# Editing a nanobody against a YgjP-like metallopeptidase domain

The target is a YgjP-like metallopeptidase domain-containing protein from Ferrovum sp.: MRLSLDSGPTRLEGEVLYLNPGRGDITVALQRWYQAQALPFFLPRVAHYAGQLGVPLPAVALSNARRRWGSCHARGMIRLNWRLLKASLAEMDYVIAHEVAHLRHMNHGPTFRETLQCLYPNHAEAHRTLRERGFLYHAF

The starting binder is a nanobody of 115 residues: QVQLQESGGGLVQAGGSLRLSCAASGSISSNYSMTWYRQAPGKQREWVATMDHKDQTIYASSVEGRFTLSRDNAKNTVYLQMNSLKPEDTAVYYCNLLLNGKDYWGQGTQVTVSS

The site centres on a helical stretch of the target from Gln37 to Gln52, with the following Val55–Leu57 loop and the strand residue Leu12. Numbering is sequential along each chain rather than by an antibody scheme. All structures and outcomes here are computed, not measured.

## 1. Positions 33 and 52

The first round changes the binder's serine 33 to histidine and aspartate 52 to leucine. Ser33, in CDR1, hydrogen-bonds to target His48 and lies against it, while Asp52, in CDR2, rests on target Gly51. The variant scores below the starting design, which remains the baseline. It has no reliably modelled complex, and the two edits cannot be judged separately.

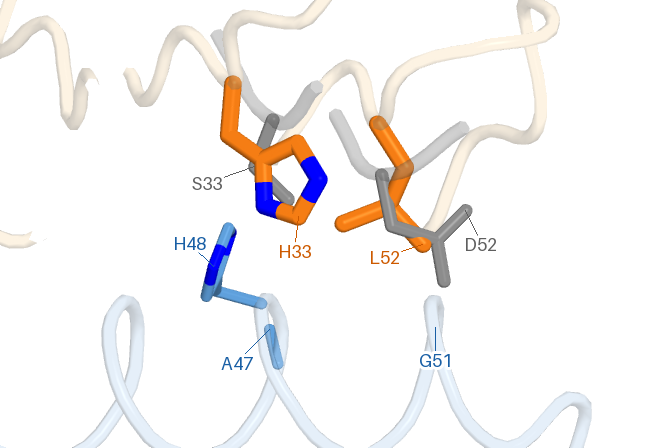
Serine 33 to histidine and aspartate 52 to leucine, with old side chains gray, new ones orange, and target Ala47, His48 and Gly51 blue. Each close-up shows one of several predicted models, with close polar atoms joined by dashes; the text follows the consensus of the predictions, so the two can differ.

## 2. Position 101

Glycine 101 to aspartate edits a CDR3 residue that only grazes target Tyr49, Asp93 and Tyr120. Predicted binding is reduced. No dependable structure shows why, though repulsion from target Asp93 or the loss of glycine's backbone freedom could contribute.

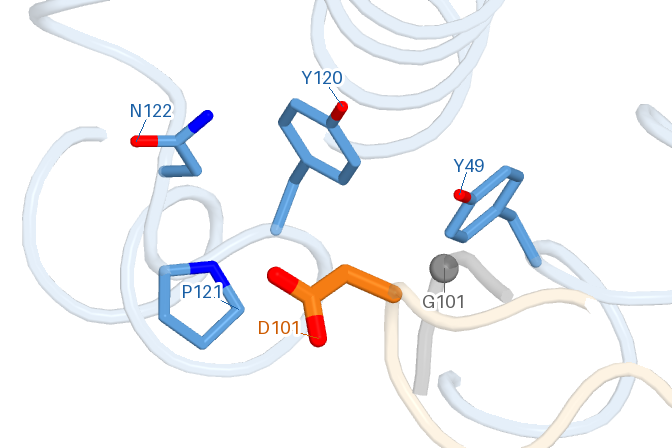
Glycine 101 to aspartate, near target Tyr49 and Tyr120.

## 3. Positions 58 and 103

Isoleucine 58 to phenylalanine is paired with aspartate 103 to glycine. Ile58, in CDR2, sits against target Leu43 and Leu57, and Asp103, in CDR3, forms a salt bridge with target Arg45. The result is a poorer predicted binder, whose placement is uncertain. Crowding by the aromatic ring and removal of the charge are both plausible causes.

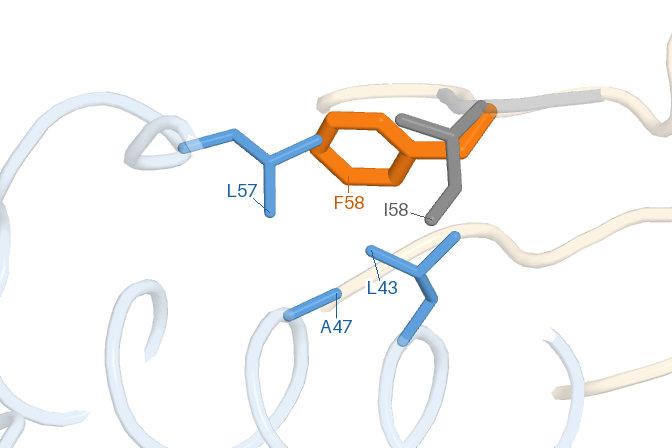
Isoleucine 58 to phenylalanine, overlaid on the baseline pose beside target Leu43 and Leu57.

## 4. Positions 52 and 101

This round changes aspartate 52 to histidine and glycine 101 to leucine. The aspartate contacts target Gly51, and the glycine lies at the margin of the interface. Together the edits are computed to be unfavorable. Both add bulk, but without a trustworthy complex the cause remains open.

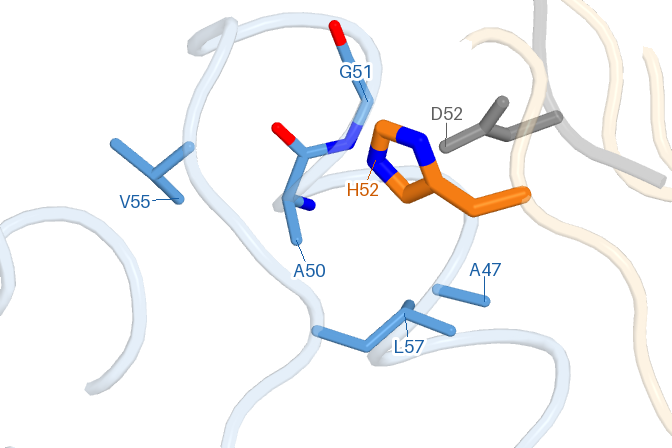
Aspartate 52 to histidine, with target Ala47, Gly51 and Leu57.

## 5. Position 99

Leucine 99 to methionine alters a CDR3 residue in marginal contact with target His48. Predicted binding is improved, and Met99 enters the baseline. The methionine makes no persistent contact with the target, so the contacts do not explain the gain.

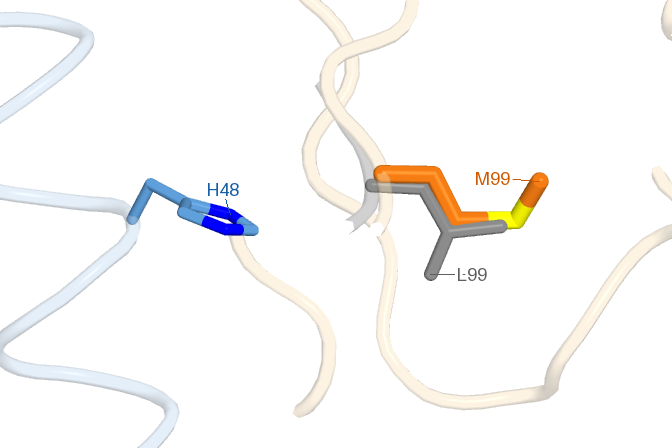
Leucine 99 to methionine, with target His48.

## 6. Positions 32 and 53

Tyrosine 32 to lysine accompanies histidine 53 to valine. Tyr32, in CDR1, brushes target His48. His53, in CDR2, lies against target Gly51 and Gln52 and hydrogen-bonds to the Gly51 backbone. Predicted binding is essentially unchanged, and neither edit is kept. Lys32 stays peripheral, and Val53 retains only the packing against Gly51. The histidine's hydrogen bond may therefore be dispensable, unless the lysine offsets its loss.

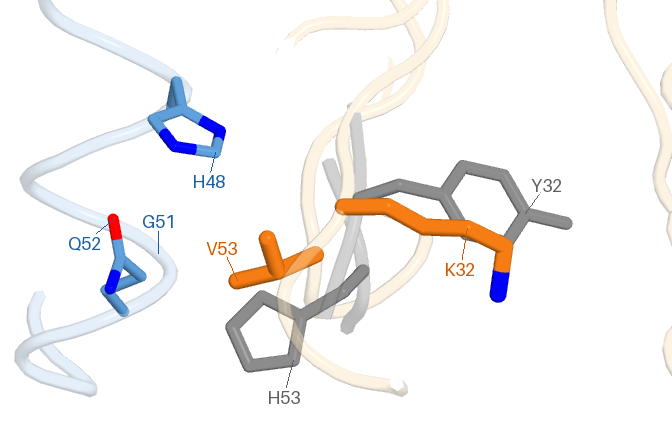
Tyrosine 32 to lysine and histidine 53 to valine, with target His48, Gly51 and Gln52.

## 7. Positions 54 and 98

The edits are lysine 54 to serine and leucine 98 to methionine. Lys54, in CDR2, scarcely reaches target Gly51 and Gly54, whereas Leu98, in CDR3, packs against target Arg45 and His48. The variant scores above the baseline, and both edits are carried forward.

Met98 keeps the leucine's partners, and Ser54 only skims Gly51. Elsewhere, binder Gln56 gains a hydrogen bond to the backbone of target Leu57, and binder Thr35 loses contact with target Pro44. A more flexible side chain at 98 or a smaller one at 54 may let CDR2 settle against the target loop, but neither edit can be credited alone.

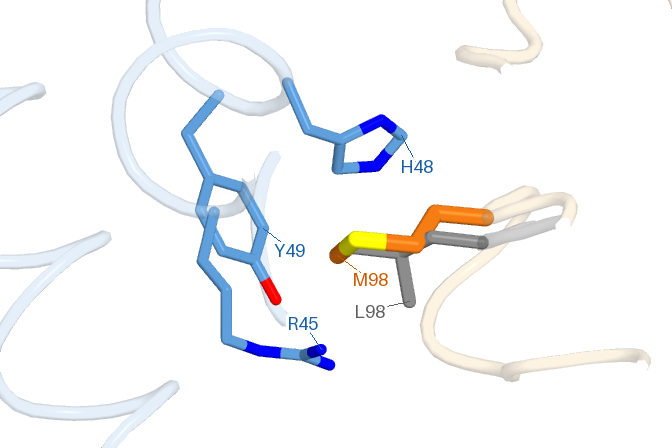
Leucine 98 to methionine, with target Arg45, His48 and Tyr49.

## 8. Position 52

Aspartate 52 to arginine reverses the charge of the binder residue resting on target Gly51. Predicted binding is greatly reduced. Arg52 still contacts Gly51 and hydrogen-bonds to the backbone of target Ala47, but the nanobody shifts. Although contacts form with target Pro44 and Leu89, binder Trp47 leaves target Leu43, and binder Gln56 loses its bonds to the backbone of target Val55 and Leu57. Accommodating the long side chain appears to cost more than the new contacts return.

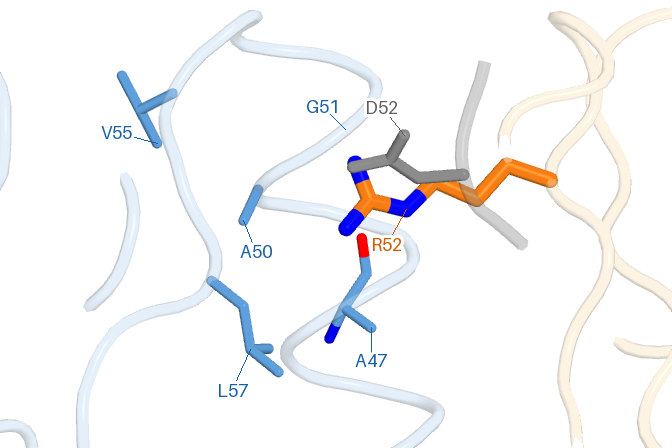
Aspartate 52 to arginine, with target Ala47, Gly51, Val55 and Leu57.

## 9. Position 31

Asparagine 31 to glycine removes a CDR1 side chain at a position lightly touching target His48 and Gln52. The variant scores about level with the baseline and is not adopted. Gly31 makes the same faint contacts, suggesting that the side chain contributes little.

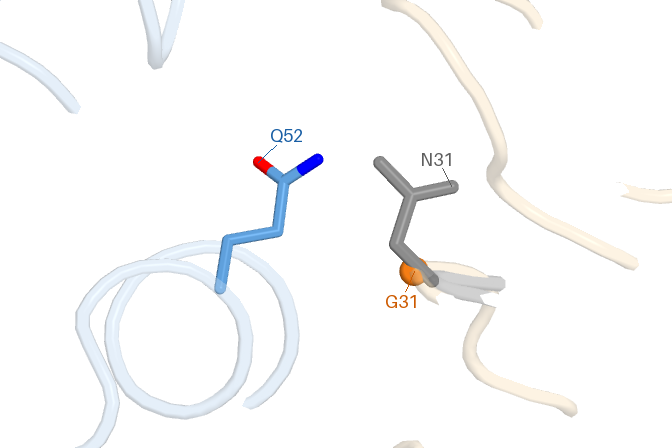
Asparagine 31 to glycine, beside target Gln52.

## 10. Position 50

Threonine 50 to arginine replaces a CDR2 residue seated against target Pro44. This is a far poorer predicted binder. No convincing complex emerges, possibly because a long, charged side chain cannot fit where threonine meets the helix.

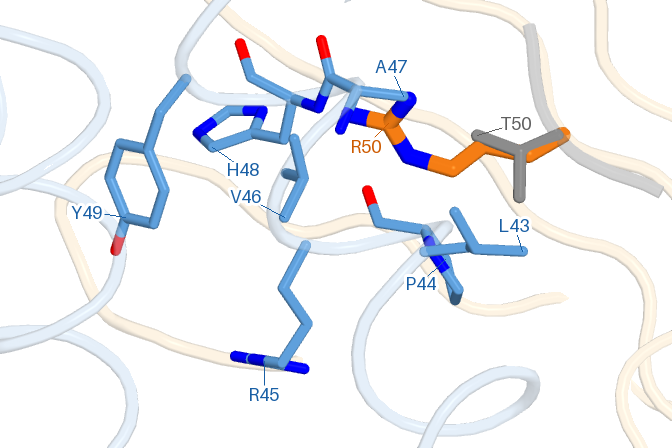
Threonine 50 to arginine, overlaid on the baseline pose with target Leu43 to Tyr49.

## 11. Position 33

Serine 33 to valine edits the binder's hydrogen-bond partner for target His48. The edit is computed to be strongly unfavorable, and the nanobody cannot be placed with confidence. Valine both lacks the hydroxyl and adds a branch, either of which could disturb the contact.

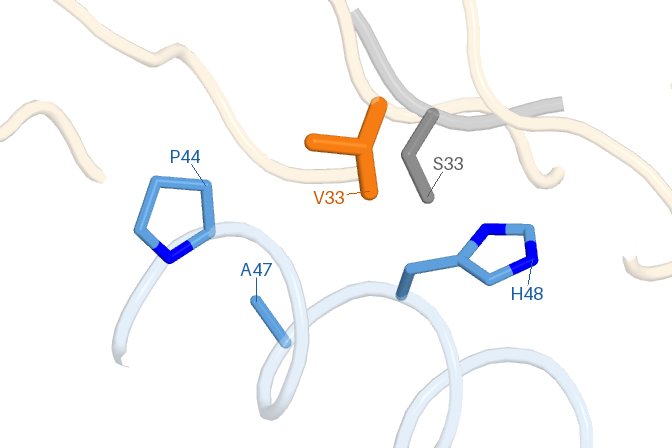
Serine 33 to valine, with target Pro44, Ala47 and His48.

## 12. Position 56

Glutamine 56 to valine changes the CDR2 residue that hydrogen-bonds to the backbone of target Val55 and Leu57. The variant scores far below the baseline. Val56 has no stable target contact, and binder Asp52 leaves target Gly51, although the backbone of binder Asn31 gains a bond to target Gln52. Glutamine's reach and amide group probably secure this side of the interface.

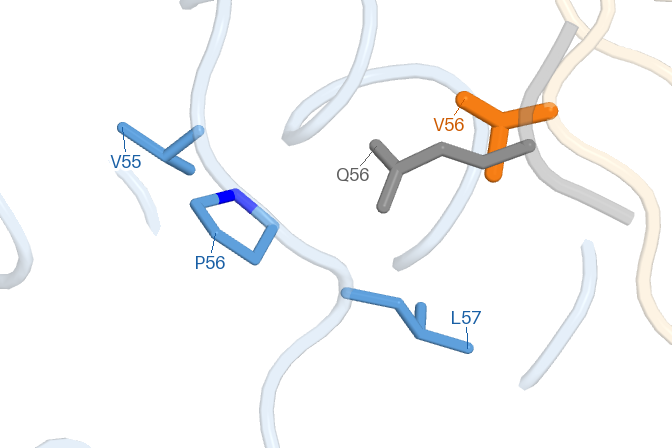
Glutamine 56 to valine, with target Val55, Pro56 and Leu57.

## 13. Position 103

Aspartate 103 to alanine removes a binder carboxylate that pairs with target Arg45 but also lies near the like-charged target Asp93. Predicted binding is sharply reduced. With no reliable structure, the likely reading is that the salt bridge outweighs any repulsion.

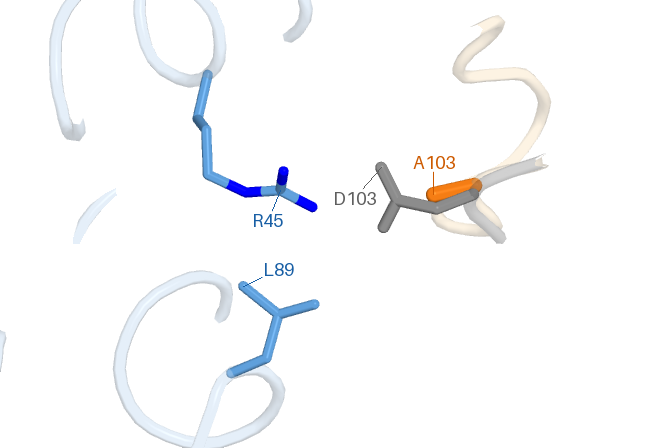
Aspartate 103 to alanine, overlaid on the baseline pose with target Arg45 and Leu89.

## 14. Position 33

Serine 33 to alanine takes away the binder hydroxyl facing target His48 without adding bulk. The variant is a much poorer predicted binder. Ala33 still lies against His48 but makes no hydrogen bond, and a new bond from the binder's Met98 backbone to that histidine does not compensate. Taken with the valine result, this points to the hydroxyl itself rather than small size alone.

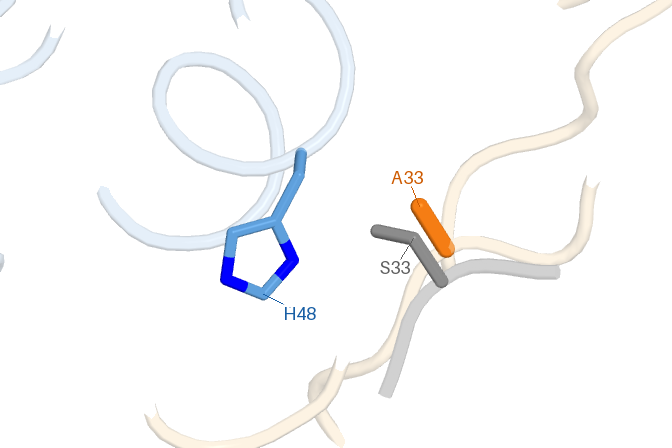
Serine 33 to alanine, beside target His48.

## 15. Position 103

Aspartate 103 to asparagine gives target Arg45 a neutral neighbour shaped much like its salt-bridge partner. The design scores far below the baseline and has no well-defined binding mode. Since neither alanine nor asparagine substitutes, the negative charge seems to be what matters.

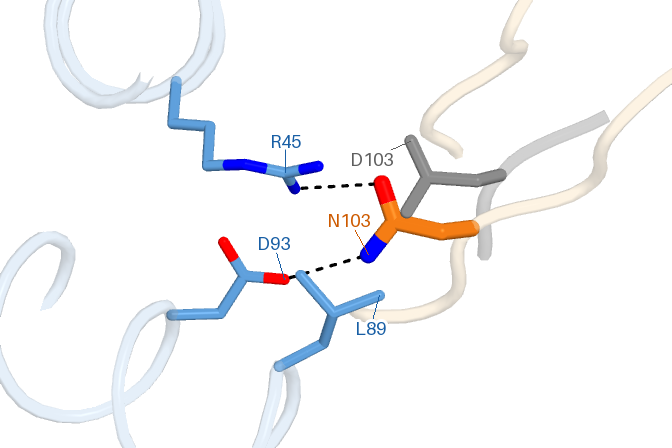
Aspartate 103 to asparagine, with target Arg45, Leu89 and Asp93.

## 16. Position 52

Aspartate 52 to threonine returns to the binder residue against target Gly51. Predicted binding is improved, and the edit is kept. Thr52 contacts target Ala47 as well as Gly51. Its compact, uncharged side chain and methyl group probably suit the shallow surface these small residues form, where arginine displaces the binder.

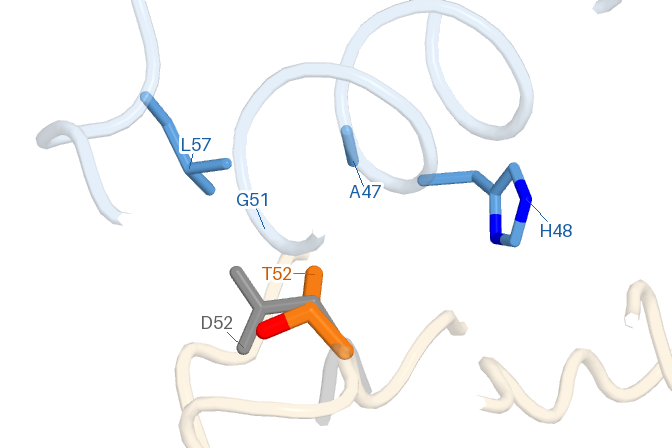
Aspartate 52 to threonine, with target Ala47, His48, Gly51 and Leu57.

## What the target asks of a binder

The best design carries Thr52, Ser54, Met98 and Met99, has a confidently modelled interface, and is a far better predicted binder than the start: QVQLQESGGGLVQAGGSLRLSCAASGSISSNYSMTWYRQAPGKQREWVATMTHSDQTIYASSVEGRFTLSRDNAKNTVYLQMNSLKPEDTAVYYCNLMMNGKDYWGQGTQVTVSS

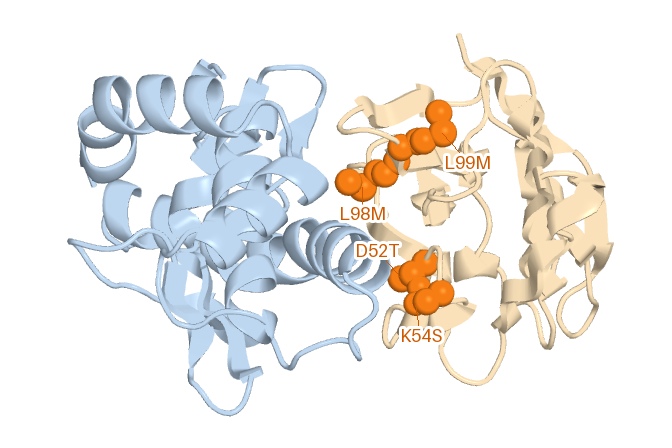
The final complex, with the target pale blue, the binder pale orange and the edited side chains as orange spheres.

The predictions favor three polar anchors on the binder: a serine hydroxyl at 33 for target His48, a glutamine at 56 for the backbone of target Val55 and Leu57, and a negative charge at 103 for target Arg45.

Around these, they favor compact threonines at 50 and 52, facing target Pro44, Ala47 and Gly51. The modelled interface also places binder Trp47 over target Pro40, Leu43 and Pro44, binder Ile58 on target Leu43, binder Met98 against target Arg45 and His48, and binder Gln44 by target Leu12 and Gln37, although none of these four is tested alone. Methionine is preferred to leucine at binder position 99 for unclear reasons, while 31, 32 and 53 appear more tolerant.

The predictions disfavor arginine at 50 or 52, aspartate at 101, and edits that strip an anchor of its hydroxyl, amide or charge, even when the replacement is similar in size.